The target is a carrier domain-containing protein from Micromonosporaceae.

Target sequence, whose residues carry no prefix: MSDQVMALAVARVWREVLGMHHAGPHDGFFDLGGDSLVATKLVARLRKELGIQVSLLTIFENPTIAELVDELQVLDELESDAHA

Starting antibody Fv, with heavy (H:) and light (L:) chains each numbered sequentially: VH: EVKLHQSGAELVNPGASVKISCKAPGYGFTIRVAEWVKQRPGHGLEWIGEILAGSGISNYNEKFKDKATFTADTSSNTAYMQLSSLTSDDSAVYYCAKGDIRYWGQGTTVTVSS VL: DIELTQSPSSMYASLGERVTITCKASQDISTLLNWFQQKPGKSPKTLIYHASKLADGVPSRFSGSGSGQDYSLIISSLEFEDMGIYYCLQRKSSPRTFGGGTKLELK

Co-folded model of the target and the binder:
Amino acid sequence: MSDQVMALAVARVWREVLGMHHAGPHDGFFDLGGDSLVATKLVARLRKELGIQVSLLTIFENPTIAELVDELQVLDELESDAHA
Amino acid sequence: EVKLHQSGAELVNPGASVKISCKAPGYGFTIRVAEWVKQRPGHGLEWIGEILAGSGISNYNEKFKDKATFTADTSSNTAYMQLSSLTSDDSAVYYCAKGDIRYWGQGTTVTVSS
Amino acid sequence: DIELTQSPSSMYASLGERVTITCKASQDISTLLNWFQQKPGKSPKTLIYHASKLADGVPSRFSGSGSGQDYSLIISSLEFEDMGIYYCLQRKSSPRTFGGGTKLELK
């Protein structure tokens, strides 16, 4: 999917699971009050809406919207290689 | 072989609207992102835009922003494109695609009558 | 918008000949390029994605290469069924854009 669609989708889900109206692309998920339970919700929503096999480790290693978008584009390309 | 199936050819009057469907066959071949492409003789292939079916988030080529509207129904594994205010310039074959344009539908011919 | 310039626009080739079609982008597209074949009255068929990856069911005589702005589709030994029009597509930037096509005809 395009970078624009990925960024919009990730930003929307990310803000919704944190209960926030706005967060910048470099704000930290765990700095804004996220914890492992909320991260589990984020993973479930991203899997459902994007169709990408994201993990909790993905969130821990990429705790900002910008980092997560970049990593999810890598995973999106790998999933396309594995079979649609 | 699994392919995207599009709705049939349309003959429509100027100023009307048309809605084209694009359905993936069932198990294991889901429309996650649907993309739409226009083809006319002398104009090549033009990317219209894309929709993320699970959310409805869409990205339009600016050229088609006021012409095309995307929707999707995940329960029926179907994507839709509506074309509005049709003119003769809209007469074309329209394709849906998925998987970063790796899988194509058979095409839907739209003919805008005089 | 990223422009894709295909060369040649049309060509004649003999059976068994090695065919090379090029696609030049107006800026770096980081190997995010697909190749398609279209026969008259048919939908496009994906041959190559991500510059060099062979799509499922595509004969191994097809290959793709390139990086940055310069990409090539290669048919190692032309067969009769390879006649048609070949297109490239970049998917680096929105809007996604296609090359103008290369018509391949039997000599």

All structures and effects on binding described here are computed, not measured.

H:R102N, an edit in CDR-H3, ranks worse than the starting design. The arginine donates a hydrogen bond to the backbone of S80 in the target's C-terminal tail. Asparagine is shorter and uncharged, so it may lose both that reach and an attraction to the acidic residues nearby. The variant cannot be placed reliably on the target, which leaves this explanation tentative, and H:R102 stays.

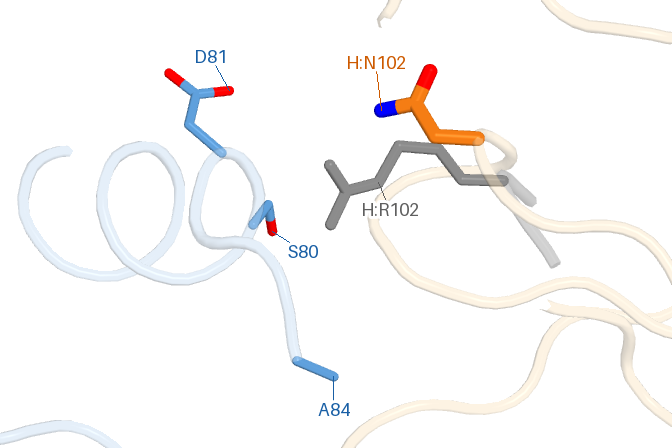
H:R102N is shown with target S80, D81 and A84, with the old side chain in gray, the new one in orange and target residues in blue. Dashes in these pictures mark polar contacts in a single prediction; only those that persist from model to model count as bonds in the text.

The framework edit L:Y49N leaves the ranking about the same. The tyrosine only grazes target D81, and the asparagine makes no persistent contact. A salt bridge from L:K53 to D81 also disappears, which suggests that this ion pair contributes little. The starting design remains the best design so far.

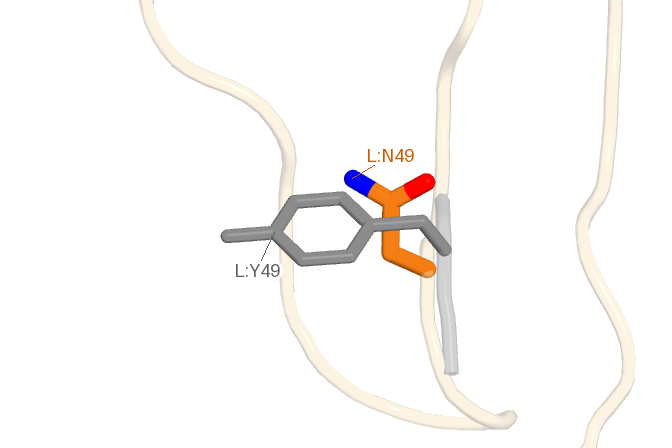
L:Y49N is shown with the old binder laid onto the new pose and no target residue close enough to draw.

In CDR-H2, H:G54A is predicted to improve binding. Glycine hardly reaches target E49, a helical residue, whereas the alanine rests against it. The added methyl group plausibly fills a small gap, since even a glutamate offers nonpolar surface along its stem, and alanine may also make the loop less flexible. The edit is carried forward.

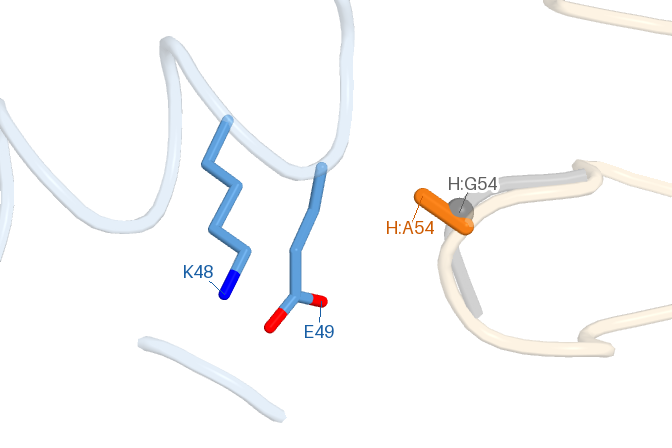
H:G54A is shown beside target K48 and E49.

H:L52R, in the same loop, ranks far worse than the best design so far. The leucine makes a hydrophobic contact with V5 on the target's N-terminal helix, and with arginine the calculation finds no dependable arrangement of the complex. A likely reason is that a long, charged side chain is costly to bury against this nonpolar patch, however acidic the target is elsewhere. Leucine is retained.

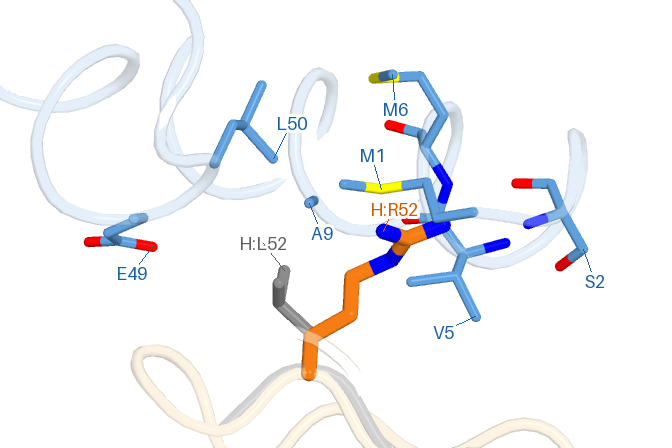
The H:L52R variant is laid onto the earlier design's pose, with target M1, S2, V5, M6, A9, E49 and L50 drawn.

The calculation favors H:F29W in CDR-H1. Phenylalanine has no lasting contact with the target, while the larger tryptophan lies against H83 and A84 at the target's C-terminus. Elsewhere, H:I57 gains a contact with V5. The edit may act directly or through a small adjustment of the heavy-chain loops, and these contacts alone do not establish the cause. The best design so far now carries H:G54A and H:F29W.

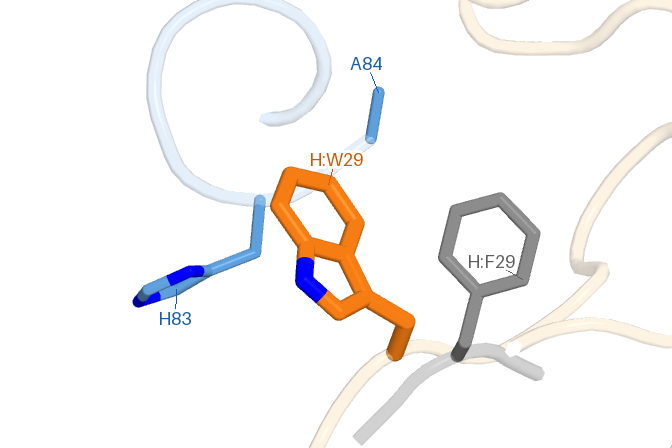
H:F29W is shown with target H83 and A84.

L:R91M in CDR-L3 is predicted to diminish binding sharply. The arginine forms a salt bridge with target E77, part of an acidic pair with D76 on a helix. Methionine keeps much of the length but none of the charge, and the variant's position on the target becomes uncertain. The positive charge therefore appears to be an important anchor, and the edit is dropped.

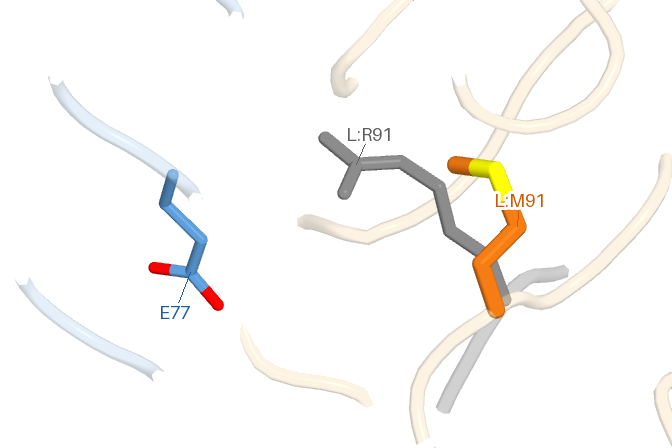
L:R91M is shown opposite target E77.

With L:K53R in CDR-L2, predicted binding is essentially unchanged. Lysine and arginine each form a salt bridge with target D81, so the edit preserves both the charge and the partner. The broader guanidinium group seems to offer nothing extra at this loop residue, and lysine is kept.

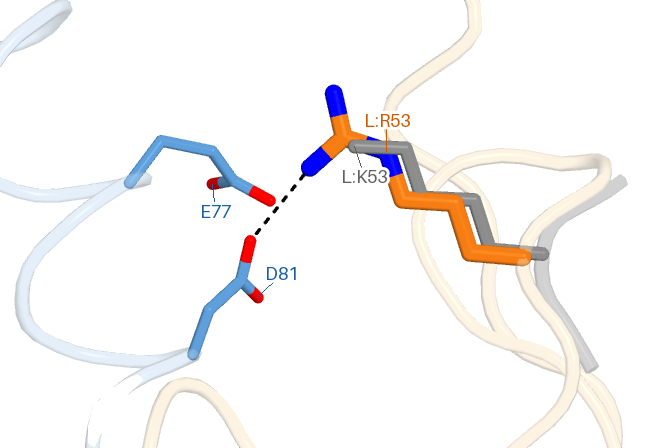
L:K53R is shown with target E77 and D81.

Back in CDR-H1, H:W29Q ranks about level with the best design so far. Glutamine gives up the tryptophan's contacts with H83 and A84 and forms no stable ones of its own. Because this costs nothing evident, contact with the tail is unlikely to be the whole reason that tryptophan outranks phenylalanine. H:W29 remains in place.

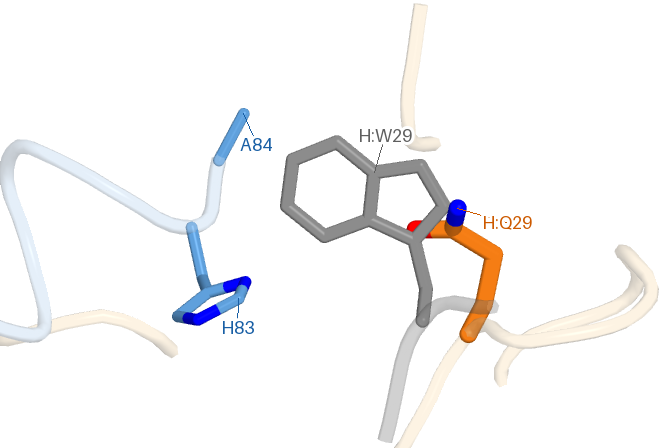
H:W29Q is shown beside target H83 and A84.

The CDR-H3 edit H:Y103F is neither favored nor disfavored by the calculation. Although the tyrosine touches target A84 in the starting design, it has no consistent contact in the best design so far, and neither does phenylalanine. Removing a hydroxyl group that has no partner on the target would be expected to matter little. The edit is not adopted.

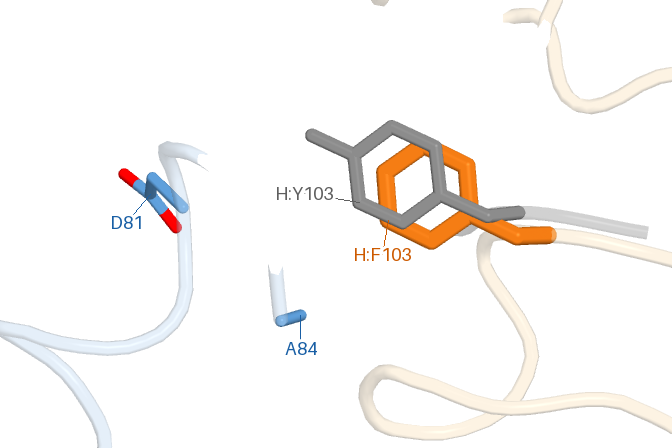
H:Y103F is shown with target D81 and A84.

At the same position, H:Y103W makes no clear difference to the ranking. The larger indole ring reaches target H83, adding a contact that tyrosine lacks. One reading is that the end of the tail is too mobile for extra contact there to be worth much. Tyrosine stays.

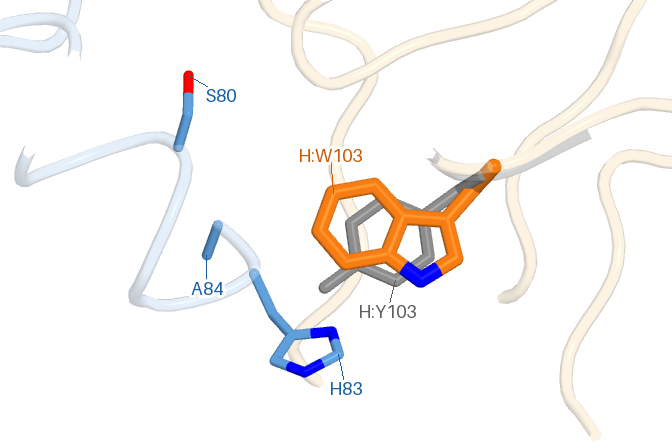
H:Y103W is shown near target S80, H83 and A84.

H:W29S is predicted neither to boost nor to diminish binding. The small serine loses the contacts with H83 and A84, and the contact between H:I57 and V5 goes too. Thus everything gained at the interface with H:F29W can be removed without an evident penalty. Tryptophan, glutamine and serine rank alike in this CDR-H1 position, and the contacts do not explain why phenylalanine fares less well. The best design so far keeps tryptophan.

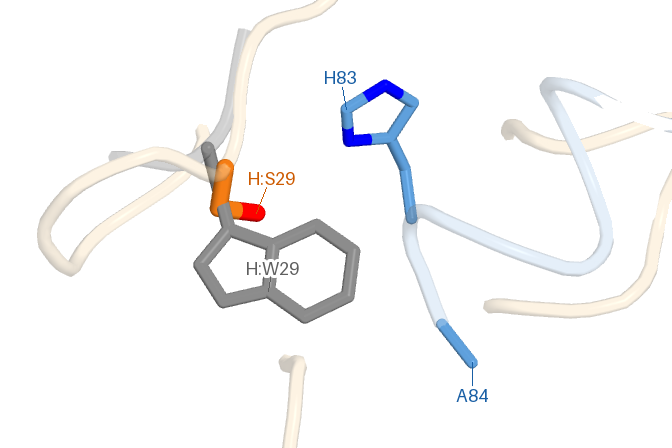
H:W29S is shown with target H83 and A84.

H:V33F, also in CDR-H1, is strongly disfavored by the calculation. Valine sits against target M1. Phenylalanine touches both M1 and V5, and H:L52 gains a contact with M1. However, H:E50 no longer nestles against S2, H:I57 loses V5, and H:N59 loses its hydrogen bond to S2. The bulky ring probably crowds a site already suited to valine and disturbs the fit of the target's N-terminus against CDR-H2. The added hydrophobic contact does not compensate, and valine is retained.

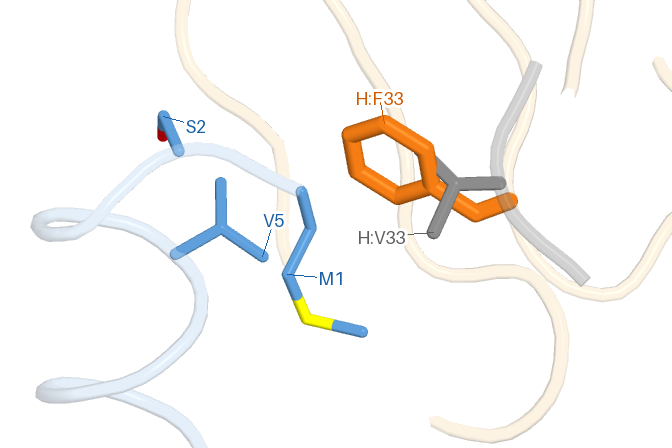
H:V33F is shown among target M1, S2 and V5.

The CDR-H2 variant H:N59W is predicted to impair binding. Asparagine hydrogen-bonds to target S2 and Q4 and also lies against Q4. Tryptophan stays in contact with Q4 but makes neither hydrogen bond, and H:I57 loses its contact with V5. This polar edge of the N-terminal helix seems to suit a compact amide, which can both donate and accept hydrogen bonds, better than a large ring. The edit is discarded.

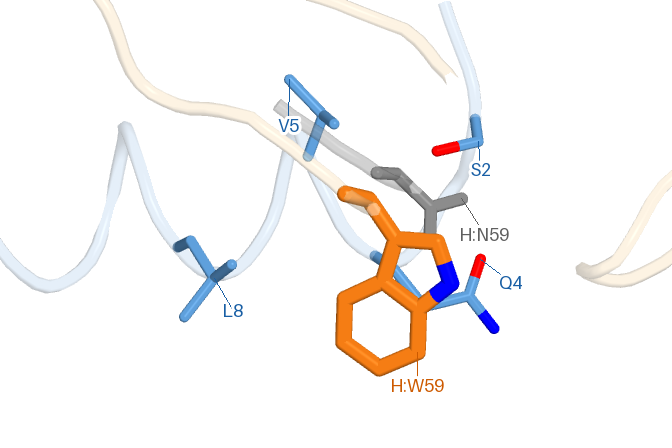
H:N59W is shown with target S2, Q4, V5 and L8.

H:S55P, in the same loop, ranks worse than the best design so far. Serine only brushes target R12 and E49. Proline makes fuller contact with E49, while H:L52 picks up M1 and H:N59 picks up V5. In exchange, H:I57 loses V5 and H:N59 loses its hydrogen bond to Q4. Changes spread along the loop suggest that proline's constrained backbone reshapes CDR-H2 at a cost greater than the local gain. Serine is kept.

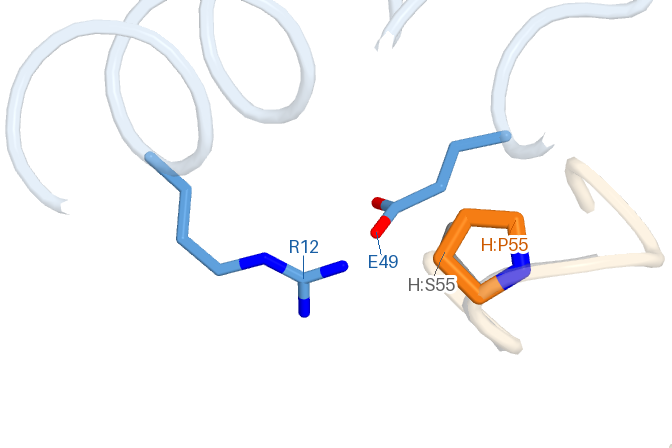
H:S55P is shown with target R12 and E49.

In CDR-H3, H:D100N is predicted to boost binding. Aspartate hydrogen-bonds to the backbone of target M1 but holds a negative charge close to D76 and E77. Asparagine, nearly the same shape and neutral, keeps the bond to M1 and adds one to D76. The gain most likely comes from replacing repulsion between like charges with a hydrogen bond, without demanding more space. This edit is carried forward.

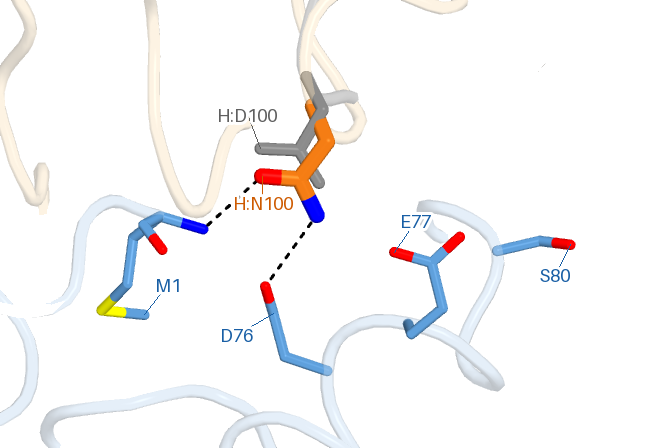
H:D100N is shown with target M1, D76, E77 and S80.

The best design overall combines H:F29W, H:G54A and H:D100N with an unchanged light chain. It ranks far better than the starting design, and its interface is predicted with confidence.

Final sequence: VH: EVKLHQSGAELVNPGASVKISCKAPGYGWTIRVAEWVKQRPGHGLEWIGEILAASGISNYNEKFKDKATFTADTSSNTAYMQLSSLTSDDSAVYYCAKGNIRYWGQGTTVTVSS VL: DIELTQSPSSMYASLGERVTITCKASQDISTLLNWFQQKPGKSPKTLIYHASKLADGVPSRFSGSGSGQDYSLIISSLEFEDMGIYYCLQRKSSPRTFGGGTKLELK

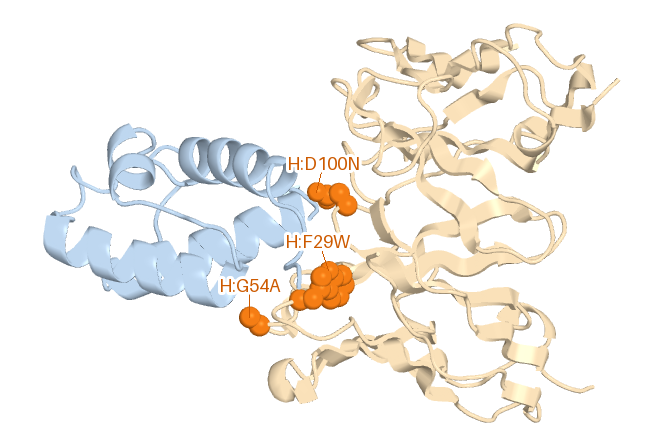
The final complex is shown with the target in pale blue, the binder in pale orange and the side chains changed by H:F29W, H:G54A and H:D100N as orange spheres.

Against this target, the predictions favor a closely fitted surface around the N-terminus and first helix. Modest aliphatic side chains supply the hydrophobic part, with H:V33 on M1, H:L52 on V5 and L50, and H:I57 on V5, L8 and A9. Beside them, H:E50 and H:N59 supply hydrogen bonds to S2, and alanine is preferred to glycine at H:54, against E49. Aromatic bulk at H:33 or H:59, arginine at H:52 and proline at H:55 are all disfavored, even where they add contacts.

Toward the acidic stretch around D76 and E77, the predictions favor positive charges or neutral hydrogen-bond donors. L:R91 pairs with E77, H:N100 bonds to D76, and arginine is preferred to asparagine at H:102. H:R32 also pairs with D76 and bonds to the backbone of target L50, although no variant tests it. A negative charge at H:100 and loss of the positive charge at L:91 are the main things to avoid here. Contacts with the far end of the tail, from D81 to A84, can come and go with little predicted effect, and H:29 accepts tryptophan, glutamine or serine about equally. The calculation instead rewards preserving the fit around M1, S2 and V5 and complementing the charge of D76 and E77.